User: The target is a bacterial GNAT family N-acetyltransferase: HHIIVNEIDEKIISSCVCVIIPNLTRNARSYAFIENVVTHADYRGMGYASECLNFAGEIAKKENCYKMMLLTGSKDESTLNFYKNAGYNCADKTAFIQWIK

The starting antibody Fv, numbered sequentially along each chain, is: VH: QVQLKESGPGILQPSQTLSLTCSFSGFSNSKEFGTISWIRQPSGKGLEWLAHILSPGSKYYNPSLKSRLKISKDTSNNQVFLKITSVDTADTATYYCVQLPIDYWGQGTSVTVSS VL: DIVLTQSPGSLAVSLGQRATISCRASESLSDDGNNFVHWYQQKPGQPPKLLIYRASKRASGIPDRFSGSGSRTDFTLTINPVEADDVATYYCQQRLNLPLTFGAGTKLEIK

The predicted pose of the binder on its target:
């Protein structure tokens, strides 16, 4: 469980959470799940979120992960394109969500 | 007061490499300048974003010119550099460096690529 | 790339009247309660000057006769009342995603 932040002048301007999930098989590698990608409104459109994702990628490599994955609630093309440009695809898996009261 | 000043060659010939320097000052911590961007404007025309570099060092380029652009920084001398390879007359423009998010603009430097 | 379409390309407005400039985006520029459109003023021989950030917030030192509004894909810069010093070209810019893109500009003249 890694909390990744970018700071400028001691102010947090972007962040994400990288969760390393162990695999239970003898030869399986762990995988990473990315949560809570956030960028301060003044710093949007500059690549700071990508920088957080890149750092999460370095953590995942250090932990010998075979994949990184994330979910987004956004349907906006701009958000989907952001993650596609960061190297994530949305075709290889299907996600299902069940909300709990 | 944050100040940015561009410098460049003024005039080039086609196929040469355009080298631009953005000198900046007035930051309380020059290693935390935020974002330094390059934006150009051909005479009488609109604005085009070229590239920017973040304080931590990440670099981002306009995909339409990405193969020709290289951005770098030297924070010990408060400078950011942009190179544009293989210029042609379409690269004639005023070039601005811009600090974001506060939106401080330099005065711009004029570059003409003459045939 | 997010395309910004400004209209009109030019307009002439009498002193003291209202000027309205439109910027339409090819995708929504709204996210998390913010609208990622900036407005700039540019006079000949000068760099652009920030007027409005995130659609509706005035930059430091900008008089309240400049205002911005809009959401999602449709945004408006309003100058009311227009003064002689407002003769310039006005650009919208989106700050949602790279590459950063600008509208083609709107030239304001006094008639």
């Amino acid at each position: 469980h890694h909390i990744i932040v970018n700071e400028i002048d001691e102010k947090i301007i972007s962040s994400c959470v990288c969760v390393i999930i162990p695999n239970l098989t003898r030869n399986a590698r762990s995988y990473a799940f990315i949560e809570n990608v956030v960028t301060h409104a003044d710093y949007r459109g500059m690549g700071y979120a990508s920088e957080c994702l890149n750092f999460a990628g370095e953590i995942a490599k250090k932990e010998n992960c075979y994949k990184m994955m994330l979910l987004t609630g956004s349907k906006d093309e701009s958000t989907l394109n952001f993650y596609k440009n960061a190297g994530y695809n949305c075709a290889d898996k299907t996600a299902f969500i069940q909300w709990i009261k | 007061q944050v100040q940015l000043k561009e410098s460049g060659p003024g005039i080039l010939q086609p196929s040469q490499t355009l080298s631009l320097t953005c000198s900046f000052s007035g930051f309380s911590n020059s290693k935390e300048f935020g974002t330094i961007s390059w934006i150009r404007q051909p005479s009488g025309k609109g604005l085009e974003w070229l590239a920017h570099i973040l304080s931590p060092g990440s670099k981002y380029y306009n995909p339409s010119l990405k193969s020709r652009l290289k951005i770098s920084k030297d924070t010990s001398n408060n400078q950011v550099f942009l190179k544009i390879t293989s210029v042609d007359t379409a690269d004639t423009a005023t070039y601005y460096c811009v600090q974001l998010p506060i939106d401080y603009w330099g005065q711009g430097t004029s570059v003409t690529v003459s045939s | 790339d997010i395309v910004l379409t400004q209209s009109p390309g030019s307009l002439a407005v009498s002193l003291g009247q209202r000027a309205t400039i439109s910027c339409r985006a090819s995708e929504s520029l709204s996210d998390d309660g913010n609208n990622f459109v900036h407005w700039y003023q540019q006079k000949p021989g000068q760099p652009p000057k920030l007027l409005i950030y995130r659609a509706s917030k005035r930059a430091s030192g900008i008089p309240d006769r400049f205002s911005g509004s809009g959401s999602r894909t449709d945004f408006t810069l309003t100058i009311n009342p227009v003064e002689a010093d407002d003769v310039a070209t006005y650009y919208c810019q989106q700050r949602l995603n790279l590459p950063l893109t600008f509208g083609a500009g709107t030239k304001l003249e006094i008639k």

Model: None of these binders has been made or assayed, so every structure and binding effect here is a prediction.

User: The first round changes VH Leu54 to Phe and VH Pro56 to Ala. What happens?

Model: Both sit in CDR-H2, where the leucine rests against target Met46 and Tyr48 and the proline against target Glu51. Predicted affinity is far lower than for the starting design, which remains the baseline. The variant has no reliable binding pose, so its contacts are unknown. The phenyl ring may crowd the target, or the loop may loosen without proline.

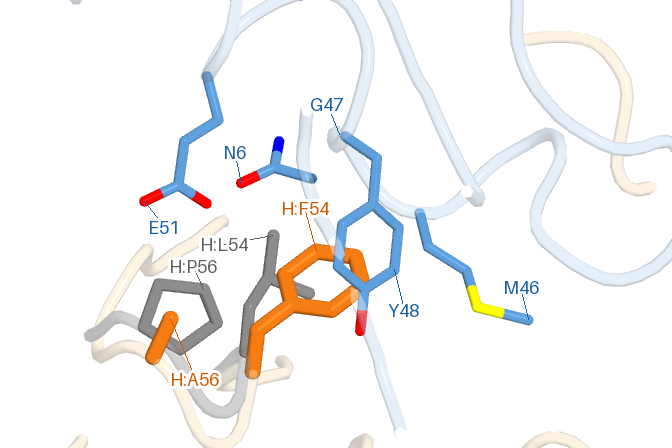
VH Leu54 to Phe and Pro56 to Ala, overlaid on the earlier pose near target Met46, Tyr48 and Glu51, with old side chains gray, new ones orange and target residues blue. Each close-up shows one of several predicted models, with close polar atoms joined by dashes; the text counts only contacts that most of the models share.

User: What about VL Phe36 to Trp with VL Arg54 to Trp?

Model: The CDR-L1 phenylalanine lies against target Ala41 and Arg44, while the CDR-L2 arginine touches target Ala41 and forms a salt bridge with Asp42. The pair is strongly disfavored by the calculation. No dependable pose emerges, but tryptophan cannot keep that salt bridge, and two indole rings may be too bulky here.

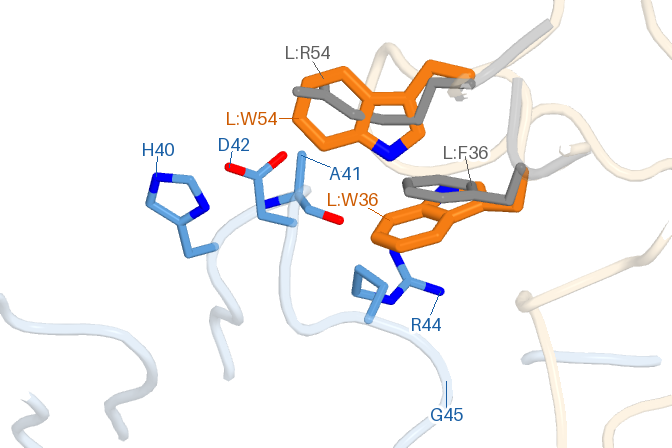
VL Phe36 to Trp and Arg54 to Trp, overlaid on the earlier pose near target Ala41, Asp42 and Arg44.

User: And VH Leu54 to Arg with VH Pro56 to Ile?

Model: These replace the CDR-H2 packing against target Met46, Tyr48 and Glu51. Predicted affinity decreases. The antibody's placement is uncertain, though a long, charged side chain may be a poor match for the methionine and aromatic ring that leucine covers.

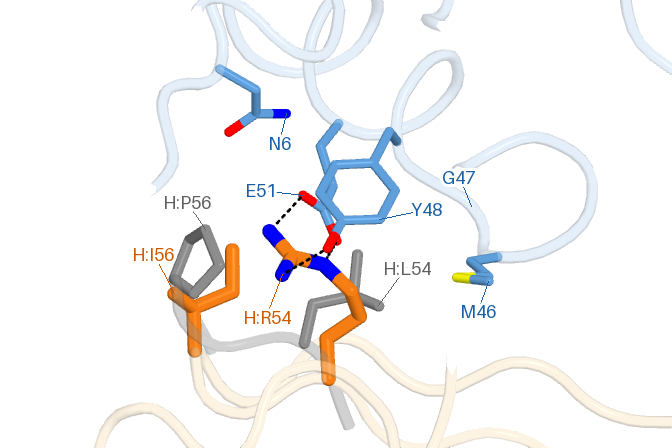
VH Leu54 to Arg and Pro56 to Ile beside target Met46, Tyr48 and Glu51.

User: How does VH Pro56 to Tyr fare with VH Leu100 to Tyr?

Model: The proline contacts target Glu51, and the leucine, in CDR-H3, contacts target Met46. This variant is expected to be a much weaker binder. Its contacts cannot be read with confidence, but both mutations add large rings, so crowding is a plausible cause.

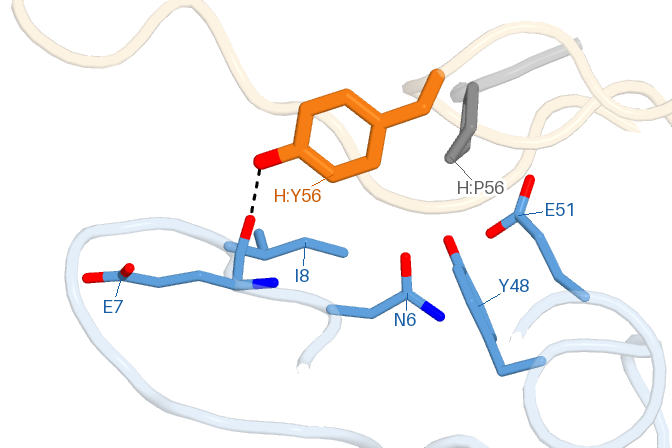
VH Pro56 to Tyr with target Ile8, Tyr48 and Glu51.

User: Next is VH Ser58 to Asn with VL Asp31 to Glu.

Model: The CDR-H2 serine hydrogen-bonds to target Glu51, and the CDR-L1 aspartate pairs with target Arg44. Predicted affinity is lower, and no convincing pose appears. Each mutation keeps its polar character but lengthens the side chain, which suggests that reach matters at one or both sites.

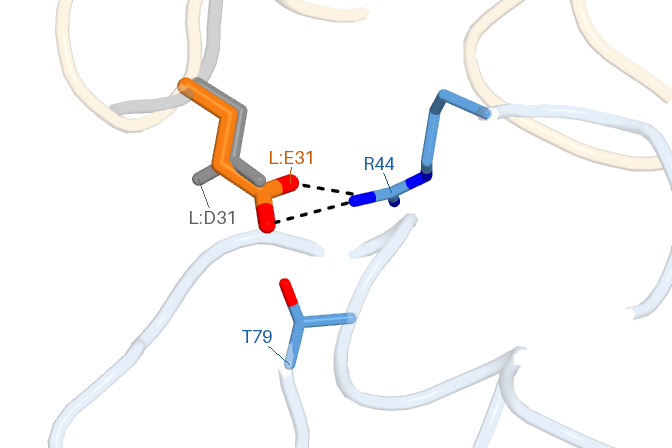
VL Asp31 to Glu with target Arg44 and Thr79.

User: What do VH Tyr60 to Phe and VL Leu96 to Lys do?

Model: The CDR-H2 tyrosine lies on target Gly47 and Ser50 and hydrogen-bonds to that glycine's backbone. The CDR-L3 leucine touches target Ser78. The calculation favors the pair, and both mutations enter the baseline.

VH Phe60 keeps the packing without the hydrogen bond. VL Lys96 gains a salt bridge to target Asp76 and a backbone hydrogen bond to target Arg44. Elsewhere, VH Leu54 reaches target Glu51 and VL Ile2 meets target Ser78, while VL Leu98 leaves target Met46. A positive charge plausibly suits the acidic stretch at target Asp76 and Glu77, although neither mutation can be credited alone.

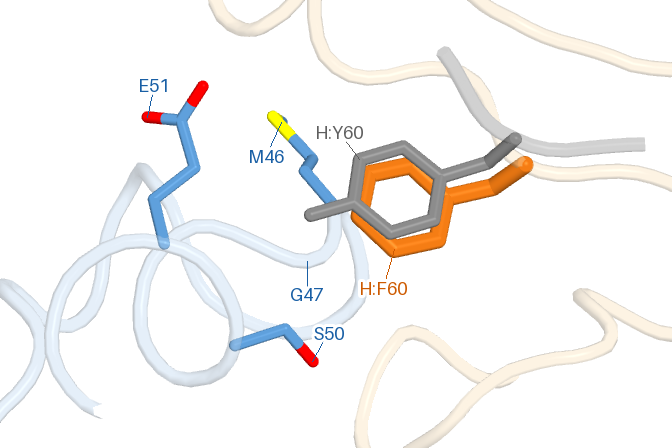
VH Tyr60 to Phe beside target Gly47 and Ser50.

User: From there, what about VH Pro101 to Leu and VL Arg54 to Ser?

Model: The CDR-H3 proline nestles against target Asp42, Tyr43 and Met46, and the arginine contacts target Ala41 and Asp42. Predicted affinity decreases sharply, leaving no trustworthy pose. Serine cannot supply the arginine's salt bridge, and replacing proline may reshape the short CDR-H3.

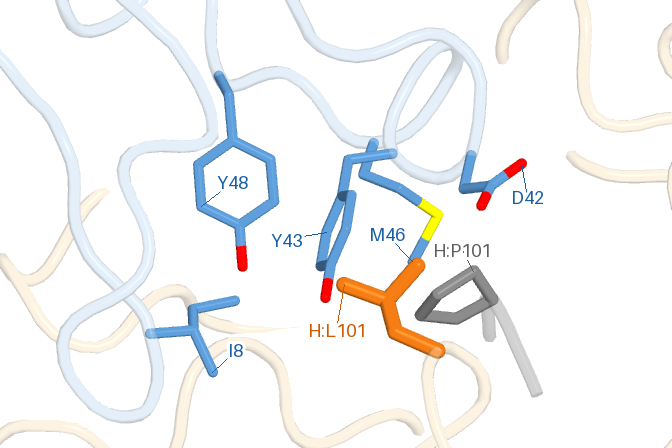
VH Pro101 to Leu near target Asp42, Tyr43 and Met46.

User: And VL Asn34 to Tyr with VL Asn97 to Ala?

Model: VL Asn34, in CDR-L1, only grazes target Ala41, whereas VL Asn97, in CDR-L3, hydrogen-bonds to target Ser78 and Thr79. Predicted affinity is essentially unchanged, so the baseline stays. The tyrosine settles against target Ala41, the alanine gives up both hydrogen bonds, and VL Asp32 gains a salt bridge to target Arg44. Gains and losses may roughly cancel.

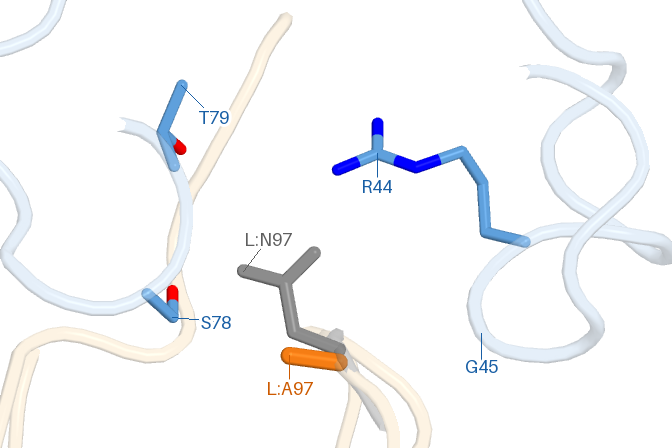
VL Asn97 to Ala near target Gly45, Ser78 and Thr79.

User: What follows from VH Ser28 to Val and VH Gly57 to Val?

Model: These sit in CDR-H1 and CDR-H2, and neither has a lasting contact with the target. The calculation shows no real preference, and neither mutation is kept. The valines also make no steady contact, which probably explains the tolerance, although VH Gly34 loses its bond to target Tyr48 and VH Pro56 leaves target Glu51.

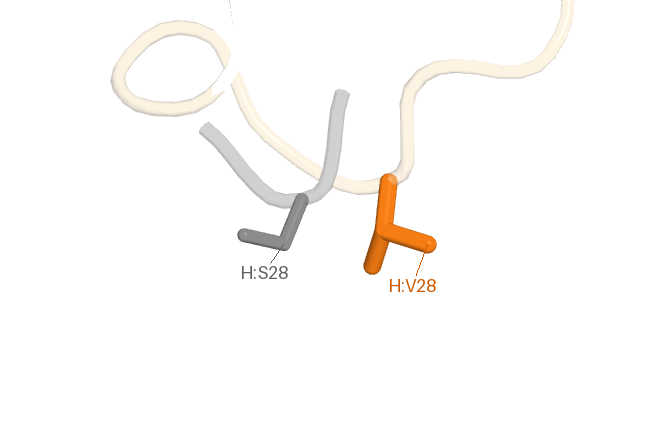
VH Ser28 to Val, with the old binder overlaid on the new pose and no target residue near enough to draw.

User: How about VH Leu54 to Asp with VH Phe60 to Leu?

Model: The baseline leucine touches target Met46, Tyr48 and Glu51, and the phenylalanine covers target Gly47 and Ser50. Predicted affinity is far lower. Without a credible pose the cause is conjecture: aspartate could repel target Glu51, and leucine lacks the ring's flat face.

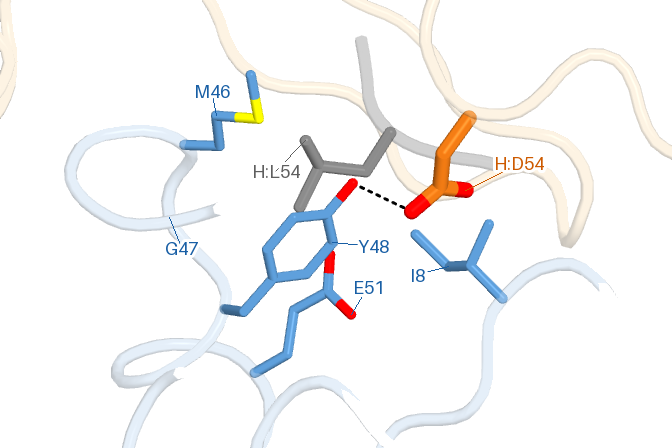
VH Leu54 to Asp among target Met46, Tyr48 and Glu51.

User: This round pairs VH His52 to Tyr with VH Leu54 to Ile. How does it fare?

Model: The CDR-H2 histidine presses on target Met46 and hydrogen-bonds to its backbone, beside the leucine's contacts with target Met46, Tyr48 and Glu51. The calculation heavily disfavors the variant and cannot place it reliably. Tyrosine may be too large for the histidine's site, though isoleucine's different branching could also contribute.

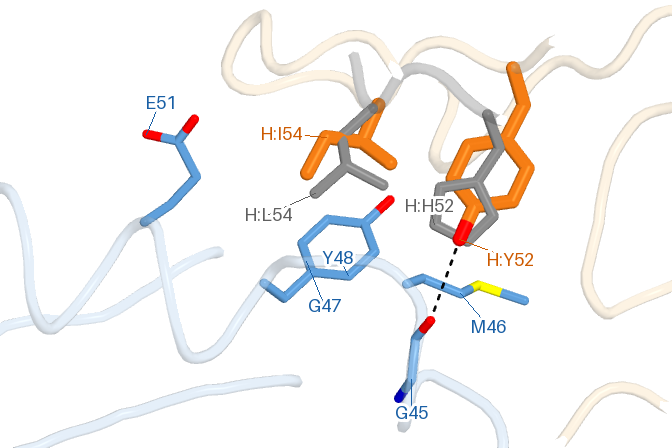
VH His52 to Tyr and Leu54 to Ile near target Gly45, Met46 and Tyr48.

User: What about VH Gly34 to Arg with VH Leu54 to Thr?

Model: The CDR-H1 glycine bonds through its backbone to target Tyr48, which the leucine touches along with target Met46 and Glu51. Predicted affinity stays about level, and the baseline is retained. The arginine finds no stable partner. The threonine leaves target Met46 but keeps target Tyr48 and hydrogen-bonds to target Glu51, so a new polar contact may offset the losses.

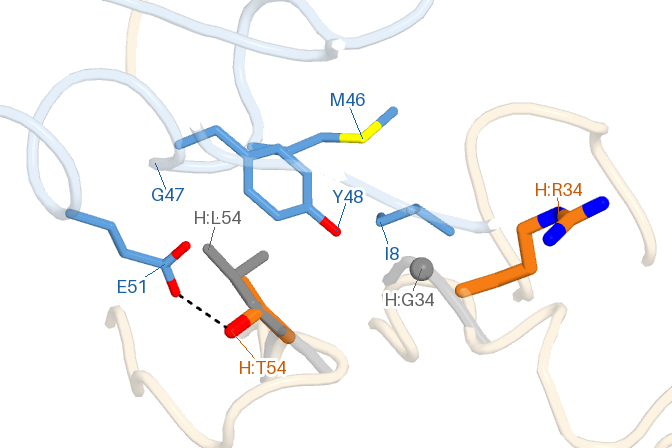
VH Gly34 to Arg and Leu54 to Thr with target Met46, Tyr48 and Glu51.

User: And VH Pro56 to Ser with VL Phe36 to Tyr?

Model: The proline leans on target Glu51, and the phenylalanine on target Ala41 and Arg44. Predicted affinity increases greatly, and both mutations join the baseline.

VH Ser56 now hydrogen-bonds to target Glu51, while VL Tyr36 keeps the same packing partners. VH His52 shifts its hydrogen bond from the backbone of target Met46 to that of Gly45, and VL Arg95 loses its backbone bond to that glycine. A small hydroxyl donor suits a carboxylate, which makes the serine an appealing explanation, but its effect cannot be separated from the tyrosine's.

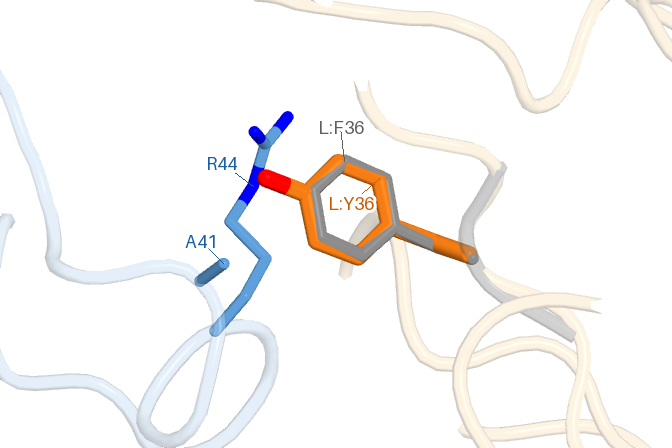
VL Phe36 to Tyr beside target Ala41 and Arg44.

User: From that baseline, what do VH Pro101 to Phe and VL Tyr36 to Thr do?

Model: Here the proline contacts target Tyr43, and the tyrosine contacts target Ala41 and Arg44. The result is expected to be a far weaker binder. The phenylalanine reaches target Tyr43, Met46 and Tyr48, but VH Gly34 and Thr35 lose their hydrogen bonds to target Tyr48, and VL Thr36 scarcely reaches the old partners. The new ring may displace CDR-H1, while the smaller threonine may leave a gap.

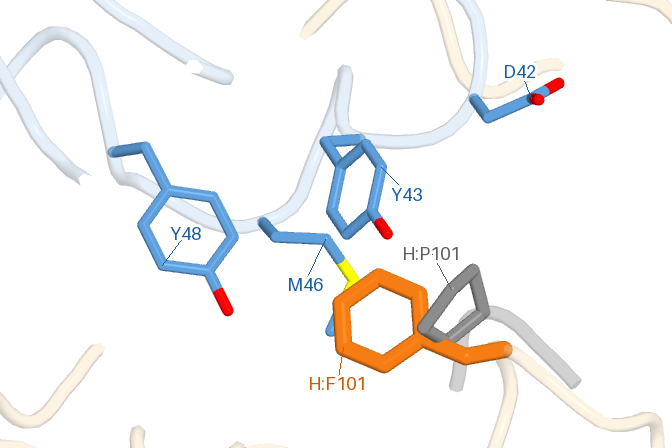
VH Pro101 to Phe among target Tyr43, Met46 and Tyr48.

User: How about VH Phe60 to Leu with VL Leu100 to Arg?

Model: The ring spans target Gly47 and Ser50, and the CDR-L3 leucine sits against target Gly45. Predicted affinity decreases steeply. VH Leu60 loses target Ser50, and VL Arg100 only brushes target Gly45. Glycines offer little besides backbone, so this loop probably rewards close-fitting surfaces, which both mutations reduce.

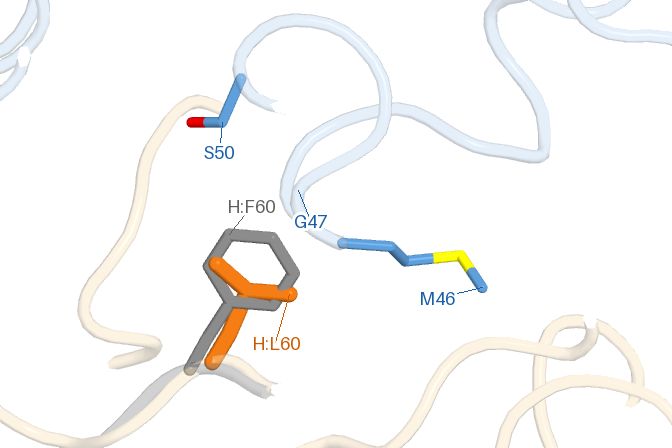
VH Phe60 to Leu with target Met46, Gly47 and Ser50.

User: What happens with VL Asn34 to Trp and VL Asn97 to Tyr?

Model: The first asparagine skims target Ala41, and the second bonds to target Ser78 and Thr79. The pair is strongly disfavored by the calculation. Yet the tryptophan packs against target Ala41, and the tyrosine touches target Ser78, Thr79 and Phe82, keeping a bond to the threonine. VH Gly34 loses its bond to target Tyr48 and VL Lys96 its packing against target Asp76, but the contacts do not readily explain so large a drop.

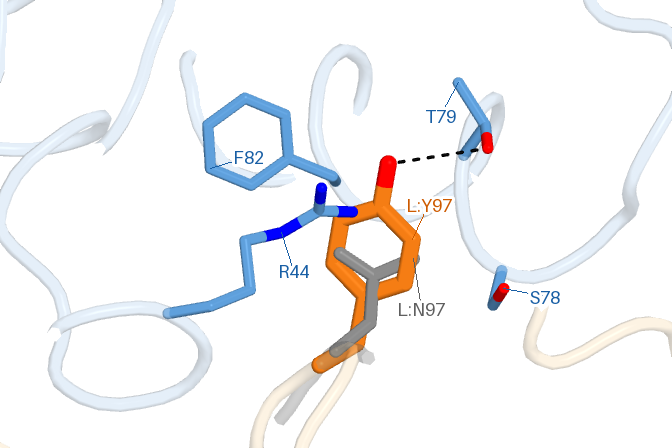
VL Asn97 to Tyr near target Ser78, Thr79 and Phe82.

User: And VL Tyr36 to Gln with VL Arg54 to His?

Model: Both touch target Ala41. The tyrosine also lies against target Arg44, and the arginine pairs with target Asp42. Predicted affinity is lower, so the baseline holds. Both new residues hydrogen-bond to the backbone of target Ala41, but that apparently fails to make up for losing the tyrosine ring and the salt bridge.

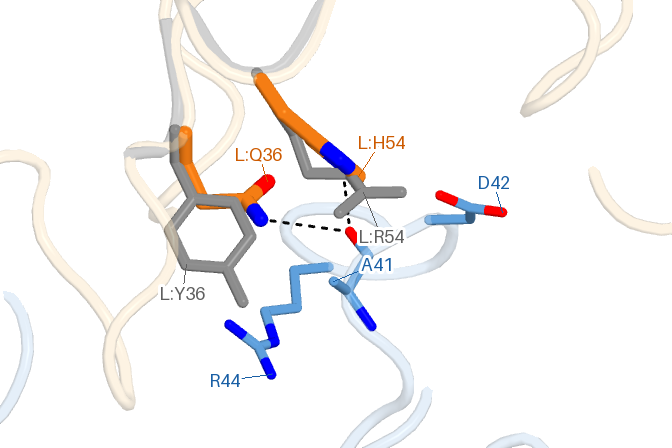
VL Tyr36 to Gln and Arg54 to His beside target Ala41, Asp42 and Arg44.

User: Which design comes out best overall?

Model: It combines VH Pro56 to Ser, VH Tyr60 to Phe, VL Phe36 to Tyr and VL Leu96 to Lys: VH: QVQLKESGPGILQPSQTLSLTCSFSGFSNSKEFGTISWIRQPSGKGLEWLAHILSSGSKFYNPSLKSRLKISKDTSNNQVFLKITSVDTADTATYYCVQLPIDYWGQGTSVTVSS VL: DIVLTQSPGSLAVSLGQRATISCRASESLSDDGNNYVHWYQQKPGQPPKLLIYRASKRASGIPDRFSGSGSRTDFTLTINPVEADDVATYYCQQRKNLPLTFGAGTKLEIK

Its predicted affinity is far higher than the starting design's, and its interface is modelled with moderate confidence.

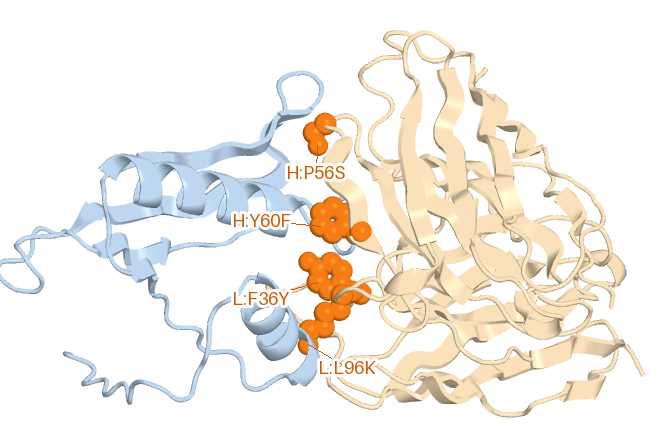
The whole final complex, with the target pale blue, the binder pale orange and side chains that differ from the start as orange spheres.

User: What does this target want from a binder?

Model: The mutations come in pairs, so preferences at single positions are inferences. The predictions favor a snug fit around target Ala41 to Tyr48. VH Thr35, His52, Leu54 and Leu100 surround target Met46, compact VH Pro101 meets target Tyr43, and nonpolar VL Leu100 covers target Gly45. Six-membered aromatic rings suit VH position 60, over target Gly47 and Ser50, and VL position 36, over target Ala41 and Arg44.

Around that core, the predictions favor matched polar partners: small hydroxyls at VH Ser56 and Ser58 for target Glu51, VL Arg54 for target Asp42, VL Asp31 for target Arg44, and VL Lys96 for target Asp76.

They disfavor variants that enlarge VH His52, Leu100 or Pro101, put a charge at VH position 54 or VL position 100, remove either aromatic ring, or give up the salt bridge to target Asp42. Extra contacts from a bulky side chain are no assurance of higher predicted affinity.